The target was bacterioferritin, an iron-storage protein, from Bacteroidota. Its site comprised a helical surface of mixed hydrophobic and acidic residues and an adjoining loop.

Target sequence: MKGYEDLINVLNSILADELNAINQYLVHSEMCENWGYAQLYLAIHGQAMDEMHHSDWLMERNNFIERAPKVSKLIPVTTLKSIAEIIAEDIDVNINAVNSYNNTIKLANEIYDQVTDELLAIIAKTDEDYEAWNQIQSSQLKQINKENYMMNQALN

Starting minibinder (82 residues): DKVDFFEVFFNLRRAYRRGKKKGKAKEGAKEYIKTISDDELKQALADFVDENDVDKMASEEFFLRAFNIVRKLKKKLERRQQ

Predicted complex (target, then binder):
Amino acid sequence: MKGYEDLINVLNSILADELNAINQYLVHSEMCENWGYAQLYLAIHGQAMDEMHHSDWLMERNNFIERAPKVSKLIPVTTLKSIAEIIAEDIDVNINAVNSYNNTIKLANEIYDQVTDELLAIIAKTDEDYEAWNQIQSSQLKQINKENYMMNQALN
Amino acid sequence: DKVDFFEVFFNLRRAYRRGKKKGKAKEGAKEYIKTISDDELKQALADFVDENDVDKMASEEFFLRAFNIVRKLKKKLERRQQ
């Protein structure tokens, strides 16, 4: 039973992180929309939607195992930042999420919880794909002058 | 299936947030809720906003309660389609 307790505690922590990630993506997508950068808005909005679905799946899994997670305070997201800072912060969320999911998969494997293992693997793959996309944006910002990069992000 | 309920949550939170900056979070949320096409979702979110002092509610509480309402009704709709 100790293995299930550890897994439940980690899933609640991951869920809290997911809710904070949703809030961050929502704020960042709104900033991009307000600046008129339609392509960045659409991409980050999509990340926010996927994270909402992931949170839904985690809540459902956690309720099946034990109880709904305890409400936690959202971490404030600042708005005095650049596009480069937005991308860097979102990359950090992606990397930390993938690491957390991979570690939690190990716990699920130790107690033979195949359902949780498979769920986390699907979610982790999605976050890896978003990290790759964000890394491409970071690289393009370094290789292309900011004005040309931002002009392309404003195009439909 | 036609309406992504998480888009409703996204837009509701956006309206709430913009309204809260002006001290009018309840009015902002209610204005958006009127546009929701799913009658059951519209009514559930309207009841939540009307029965609570959302202008004084902590932002994380609004987030979690609205998200849970949307999630529950999304699950209910999915079960009807099975």
């Amino acid at each position: 039973m100790k293995g299930y307790e550890d897994l439940i505690n980690v899933l609640n922590s991951i869920l809290a992180d997911e809710l904070n990630a949703i809030n961050q993506y929502l704020v960042h997508s709104e900033m991009c929309e307000n600046w008129g950068y339609a392509q960045l808005y659409l991409a980050i909005h999509g990340q926010a939607m996927d994270e909402m679905h992931h949170s839904d799946w985690l809540m459902e899994r956690n309720n099946f195992i034990e109880r709904a997670p305890k409400v936690s305070k959202l971490i404030p997201v600042t708005t005095l930042k650049s596009i480069a800072e937005i991308i860097a912060e979102d990359i950090d969320v992606n990397i930390n999420a993938v690491n957390s999911y991979n570690n939690t998969i190990k716990l699920a494997n130790e107690i033979y919880d195949q359902v949780t293992d498979e769920l986390l693997a699907i979610i982790a793959k999605t976050d890896e794909d978003y990290e790759a996309w964000n890394q491409i944006q970071s690289s393009q910002l370094k290789q292309i002058n900011k004005e040309n990069y931002m002009m392309n992000q404003a195009l439909n | 299936d036609k309406v992504d309920f998480f888009e409703v949550f996204f837009n509701l939170r956006r309206a709430y947030r913009r309204g809260k900056k002006k001290g009018k979070a309840k009015e902002g949320a209610k204005e958006y809720i009127k546009t929701i096409s799913d009658d059951e979702l519209k009514q559930a979110l309207a009841d939540f906003v009307d029965e609570n002092d959302v202008d004084k509610m902590a932002s994380e509480e609004f987030f979690l309660r609205a998200f849970n309402i949307v999630r529950k009704l999304k699950k209910k709709l999915e079960r009807r389609q099975q």

All structures and effects on binding below were computed, not measured. Binder helix 1 lay against target Leu26, His45 and Met52, while helix 4 ran from the loop around Leu74 to Asp56. Each step made substitutions in the baseline, the best binder up to that point.

Step 1 combined F6Y in helix 1 with E60R in helix 4. Phe6 had packed against target Met52, His53 and Asp56, and binder Glu60 against Leu74. The pair appeared to leave predicted affinity lower. Tyr6 added a hydrogen bond to Asp56 and Arg60 reached Pro76, but binder Phe63 and Phe67 lost some packing, which may have outweighed those gains.

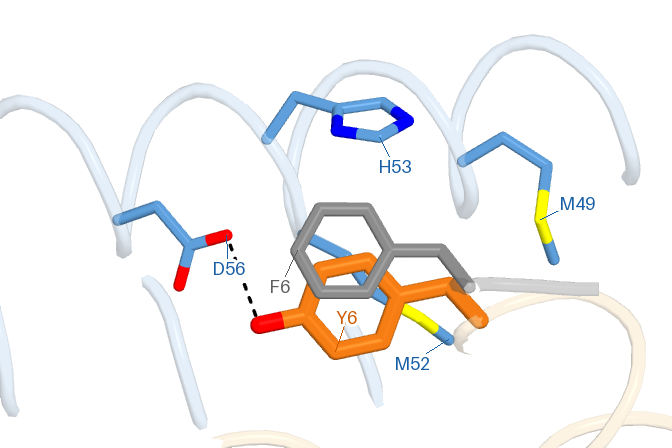
F6Y near target Met52, His53 and Asp56, with the old side chain gray, the new one orange and target residues blue. These views use one predicted model apiece and draw its polar contacts as dashes; the discussion ignores those that don't recur across predictions.

Step 2 paired F6G with R71K, replacing the same phenylalanine and a helix 4 arginine that touched target Met59 and formed a salt bridge with Asp56. Carrying both, the binder had a far weaker predicted interaction, and no reliable pose emerged. Glycine removes the ring and tends to destabilize helices, either of which could have contributed.

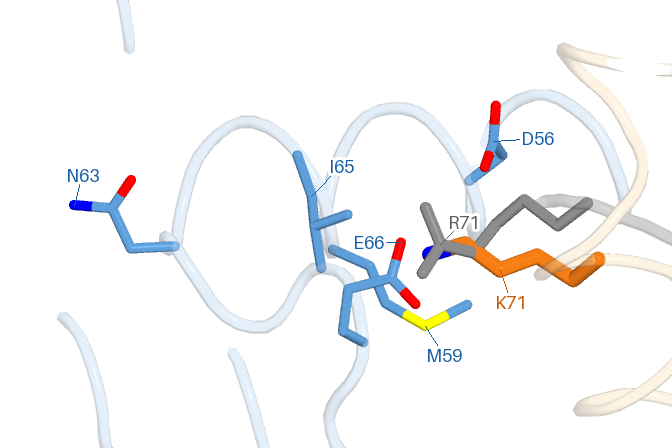
R71K near target Asp56 and Met59.

Step 3 tested R71K alone at that Asp56 and Met59 contact. Introducing it lowered predicted binding, though less than the pair had, suggesting that F6G had done additional harm. Lys71 kept the salt bridge and Met59 contact but no longer packed against Asp56, and binder Lys75 lost its own bridge there. Arginine's broad guanidinium group probably fitted this spot better.

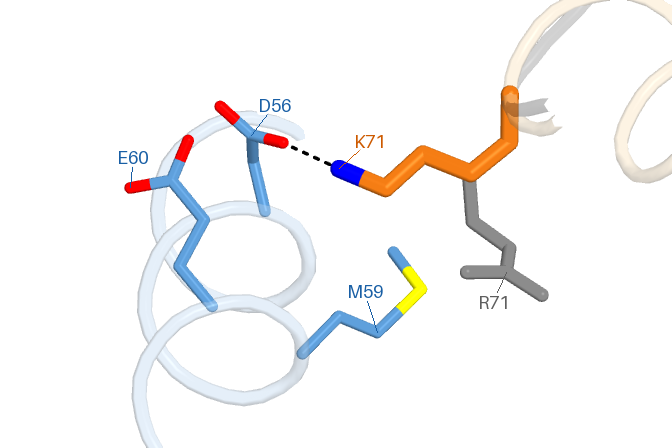
R71K near target Asp56, Met59 and Glu60, with the old binder laid onto the new pose.

Step 4 made E60D, shortening the binder glutamate that rested on target Leu74. The predicted consequence was improved binding, and the variant became the baseline. Asp60 touched Lys73 as well and hydrogen-bonded to the Leu74 backbone. With charge unchanged, the shorter side chain seemed to place its carboxylate better against the loop.

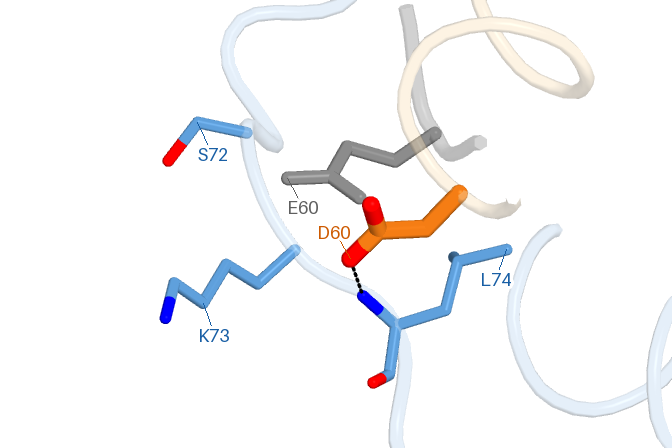
E60D beside target Ser72, Lys73 and Leu74.

Step 5 combined E7W with D60E. Glu7, in helix 1, had hydrogen-bonded to target His45 and touched Met49, while Asp60 held the loop backbone. In this variant, the modelled interaction was greatly weakened. Trp7 still lay against His45 and Met49, and binder Glu60 against the loop, but both hydrogen bonds were gone, a plausible cause of the decline.

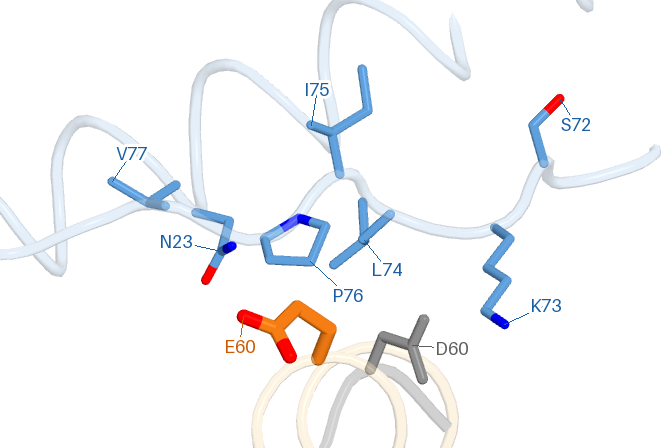
D60E beside target Lys73, Leu74 and Pro76.

Step 6 introduced E7S, again at the His45 contact, and L64F, at a helix 4 leucine touching target Val71 and Ser72. The predicted hold on the target was much looser, and the binder could not be placed with confidence. Serine may have been too short to reach His45, or phenylalanine too bulky for the loop.

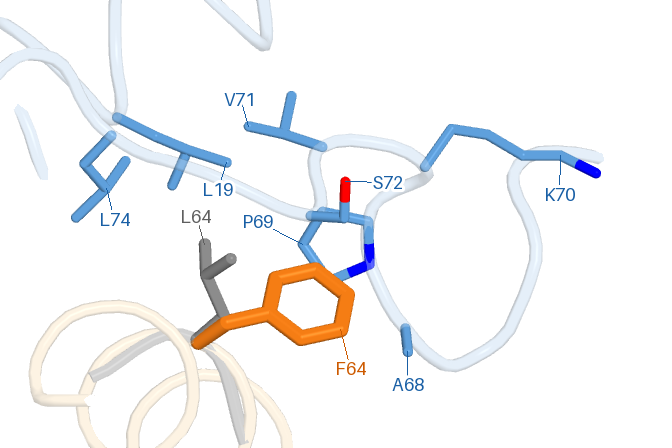
L64F near target Leu19, Val71 and Ser72, with the variant laid onto the earlier design's pose.

Step 7 made F10Y in helix 1, where the ring packed against target Leu26, His45 and Met49. This seemed to leave predicted affinity about where it was, and the baseline stood. Tyr10 gained a hydrogen bond to Glu33 but lost Met49, possibly an even trade.

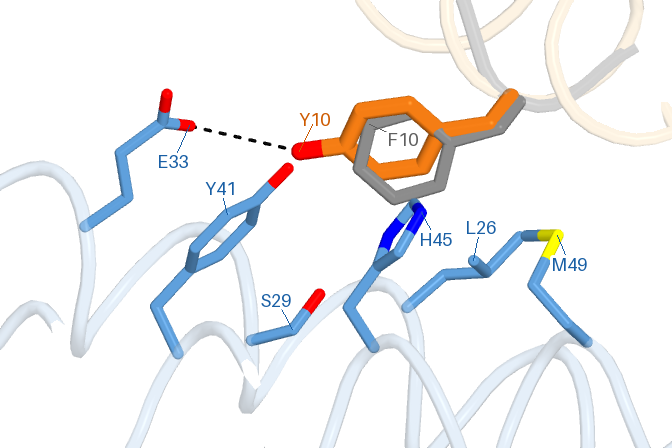
F10Y among target Leu26, Glu33, His45 and Met49.

Step 8 brought S59W and K75R into helix 4. Ser59 had no steady contact, and Lys75 now only leaned on target Glu60. With these substitutions, the computed interaction was stronger, and both were carried forward. Trp59 covered target Asn23, Leu74, Ile75 and Pro76, while Arg75 formed salt bridges with Asp56 and Glu60. Both added burial and charge pairing could have helped; their shares were not separated.

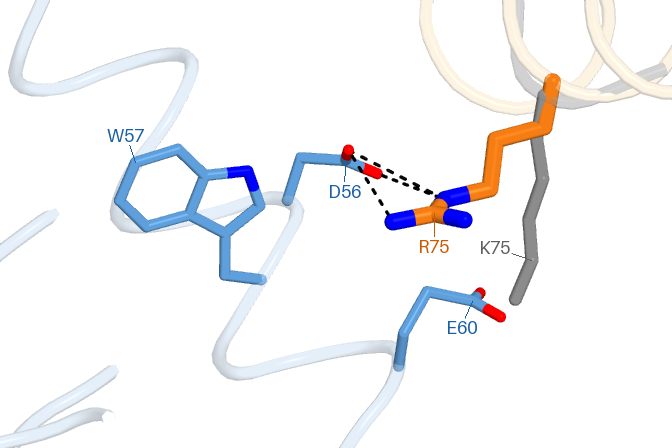
K75R near target Asp56, Trp57 and Glu60.

Step 9 joined F10Y to R71L. Phe10 had touched target Leu26 and His45, and Arg71 had packed on Met59 and bridged Asp56 and Glu60. Introducing the pair reduced predicted binding. The pose shifted, and neither new residue kept a steady contact. Since F10Y had been tolerated earlier, the likelier cause was leucine's inability to pair with the acidic patch.

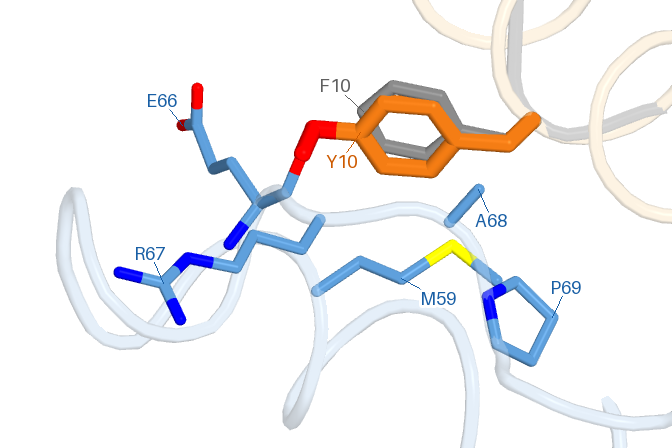
F10Y near target Met59, Glu66 and Arg67, with the old binder laid onto the new pose.

Step 10 made D60E alone, replacing the aspartate bonded to the target Leu74 backbone. The consequence for predicted binding was a large decline. Binder Glu60 still touched Lys73 and Leu74, but the hydrogen bond disappeared and Trp59 lost target Ile75 and Pro76. In this background, the extra methylene apparently disturbed the fit along the loop.

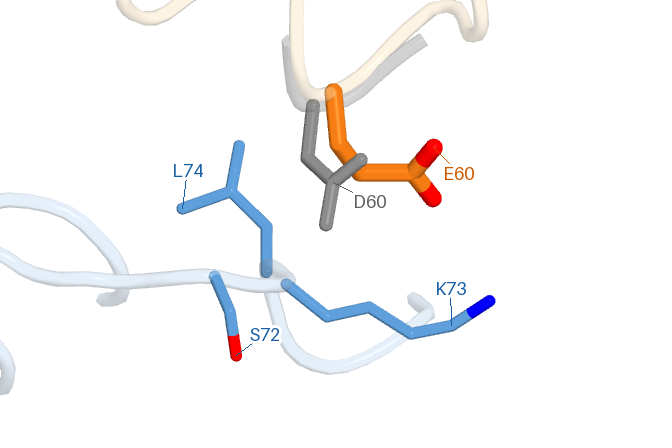
D60E beside target Ser72, Lys73 and Leu74.

Step 11 combined R13A, D60E and N68L. Arg13, in helix 1, had hydrogen-bonded to target Asn23 and touched Leu26; Asp60 held the loop; Asn68, in helix 4, had no steady partner. In the triple variant, the modelled interaction was strengthened, and it became the baseline. Ala13 kept Leu26, binder Glu60 touched only Leu74, Leu68 packed against Met59 and Val71, and Phe10 gained Tyr41 and Ala48. Because D60E alone had been harmful, R13A, N68L or both presumably compensated, perhaps through closer hydrophobic packing.

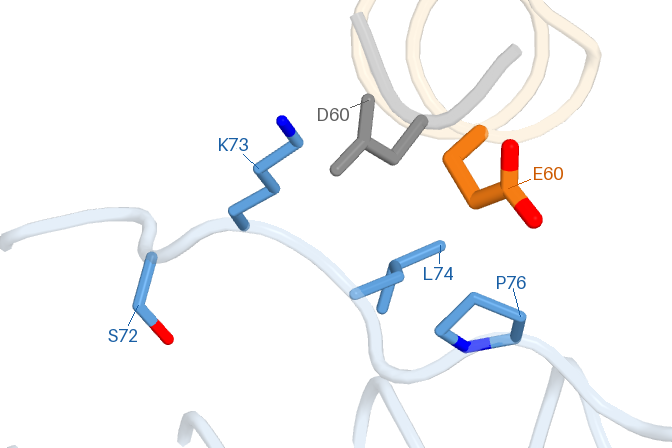
D60E beside target Lys73, Leu74 and Pro76.

Step 12 made F10M and K21E in helix 1. Phe10 sat among target Leu26, Tyr41, His45, Ala48, Met49 and Met52, and Lys21 formed a salt bridge with Glu30. The predicted hold was neither tighter nor looser, so neither was kept. Met10 retained much of the packing, whereas Glu21 made no steady contact, suggesting that this bridge was dispensable.

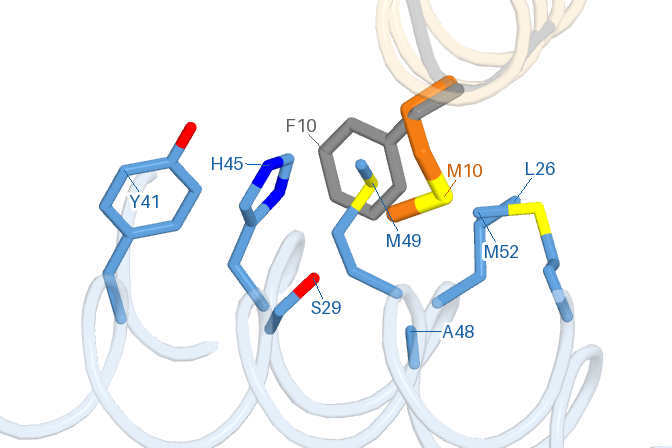
F10M among target Leu26, His45, Ala48 and Met52.

Step 13 made L68I, at the leucine contacting target Met59 and Val71. Predicted affinity appeared essentially unchanged, and the baseline stood. The β-branched Ile68 kept only Met59, implying that the Val71 contact contributed little.

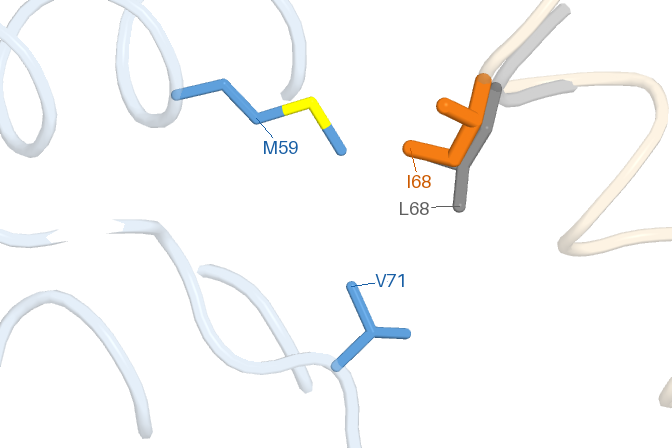
L68I beside target Met59 and Val71.

Step 14 paired F10T, in the patch around target Leu26 and His45, with L64M, at the leucine touching Val71 and Leu74. Carrying these, the binder roughly matched the baseline in predicted binding and did not replace it. Thr10 kept Leu26, His45 and Met52, while the longer binder Met64 also reached Leu19, possibly offsetting the lost ring.

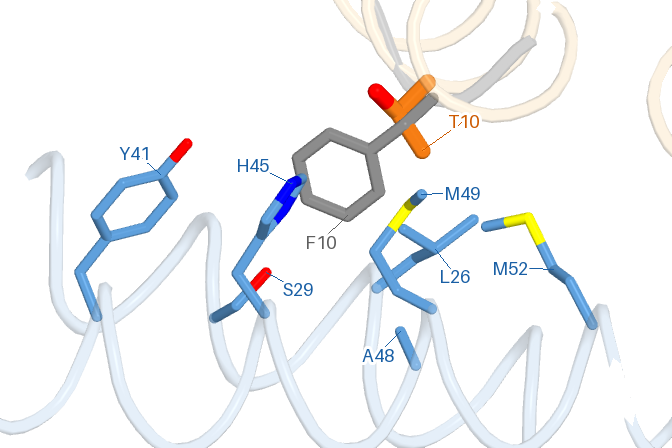
F10T among target Leu26, His45 and Met52.

Step 15 combined L68W and K74Y in helix 4. Leu68 had touched target Met59 and Val71, and Lys74 had bridged Asp56. Introducing both left predicted binding intact, and neither was adopted. Trp68 kept Met59, and Tyr74 merely packed against Asp56. Binder Arg71 and Arg75 probably supplied enough positive charge there.

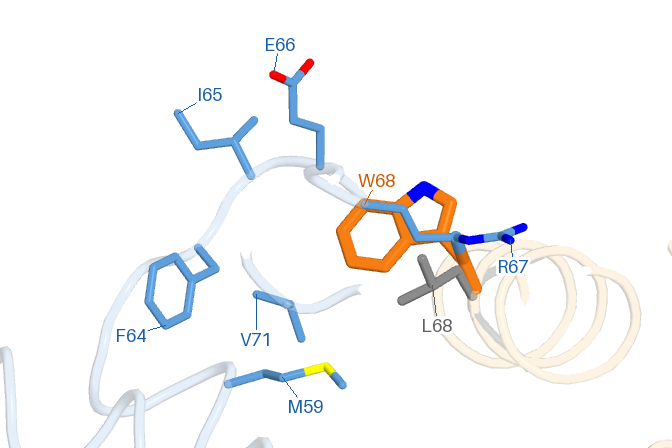
L68W near target Met59 and Val71.

Step 16 made K21Q, F63E and R71Q. Lys21 had bridged target Glu30; Phe63, in helix 4, packed against Ile22, Asn23 and Leu74; Arg71 engaged Asp56 and Met59. Together they worsened predicted binding greatly. Gln21 lost contact, Glu63 only grazed the largely hydrophobic patch, and Gln71 hydrogen-bonded to Asp56 without a salt bridge. As losing Lys21 had been tolerated, F63E and R71Q were the likelier causes.

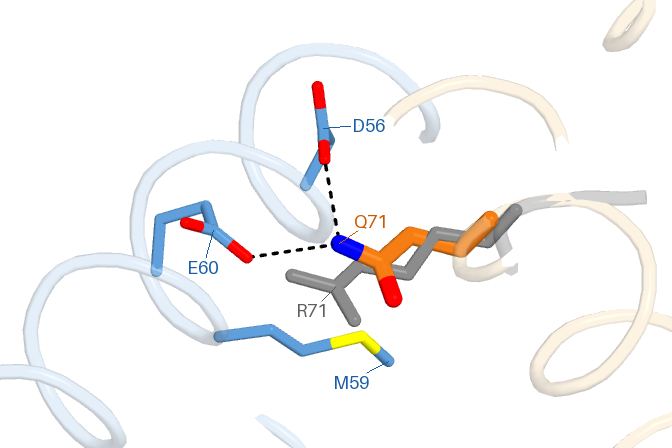
R71Q near target Asp56, Met59 and Glu60.

Step 17 introduced K26R in helix 2 and L73E in helix 4, where neither original residue steadily touched the target. In this variant, the modelled interaction was preserved, and the baseline stood. Both new residues also stayed off the interface, which probably explained the lack of effect.

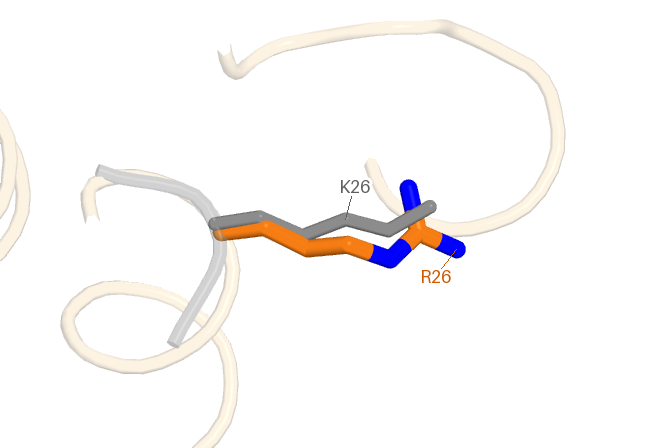
K26R, with no target residue close enough to be drawn.

Step 18 made R14K, at a helix 1 arginine paired with target Glu33. The predicted hold stayed about the same, and the substitution was not kept. Lys14 maintained the salt bridge and added a hydrogen bond to Tyr41, suggesting that either positive side chain served here.

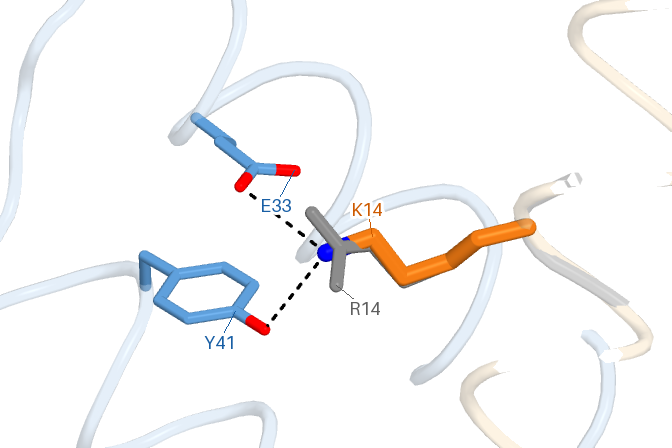
R14K near target Glu33 and Tyr41.

The best design was that of step 11, with a confidently modelled interface and far better predicted binding than the start. It carried R13A, S59W, N68L and K75R, position 60 having returned to glutamate.

Final sequence: DKVDFFEVFFNLARAYRRGKKKGKAKEGAKEYIKTISDDELKQALADFVDENDVDKMAWEEFFLRAFLIVRKLKRKLERRQQ

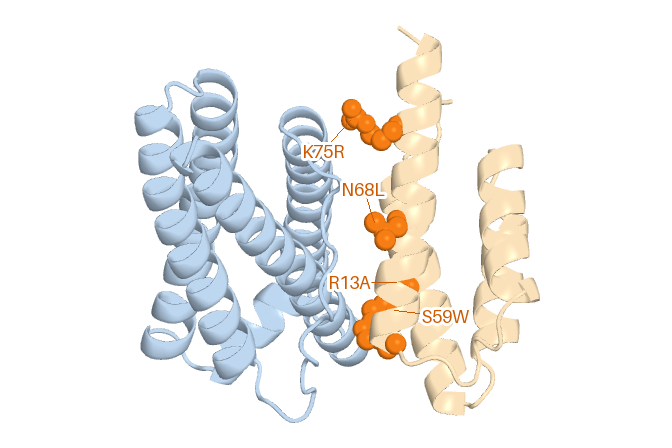
The final complex, with the target pale blue, the binder pale orange and side chains that differ from the start as orange spheres.

Overall, the predictions favored hydrophobic packing flanked by positive charge. The core comprised binder Phe6 on target Met52 and His53, Phe10 around Leu26 and His45, Phe63 on Ile22 and Leu74, Leu64 against the loop, and Phe67 on Leu19, Met52 and Met59. Trp59, finally lying against target Asn23 and Leu26, and Leu68, on Met59, each arrived as part of a favorable combination. Binder positions 10 and 68 accepted side chains of varied size.

At target Asp56 and Glu60, the predictions favored arginine at binder position 71, where even lysine fell short, and arginine at 75 alongside Trp59. Position 14 accepted either arginine or lysine opposite target Glu33, whereas the bridges from Lys21 and Lys74 appeared expendable. Binder position 60 depended on context: aspartate beat glutamate in direct comparisons, yet glutamate served alongside Ala13 and Leu68. The predictions argued against replacing Arg71 and, less firmly because these were tested only in combination, against glycine at 6, an acid at 63, phenylalanine at 64, and giving up the Glu7 hydrogen bond to target His45.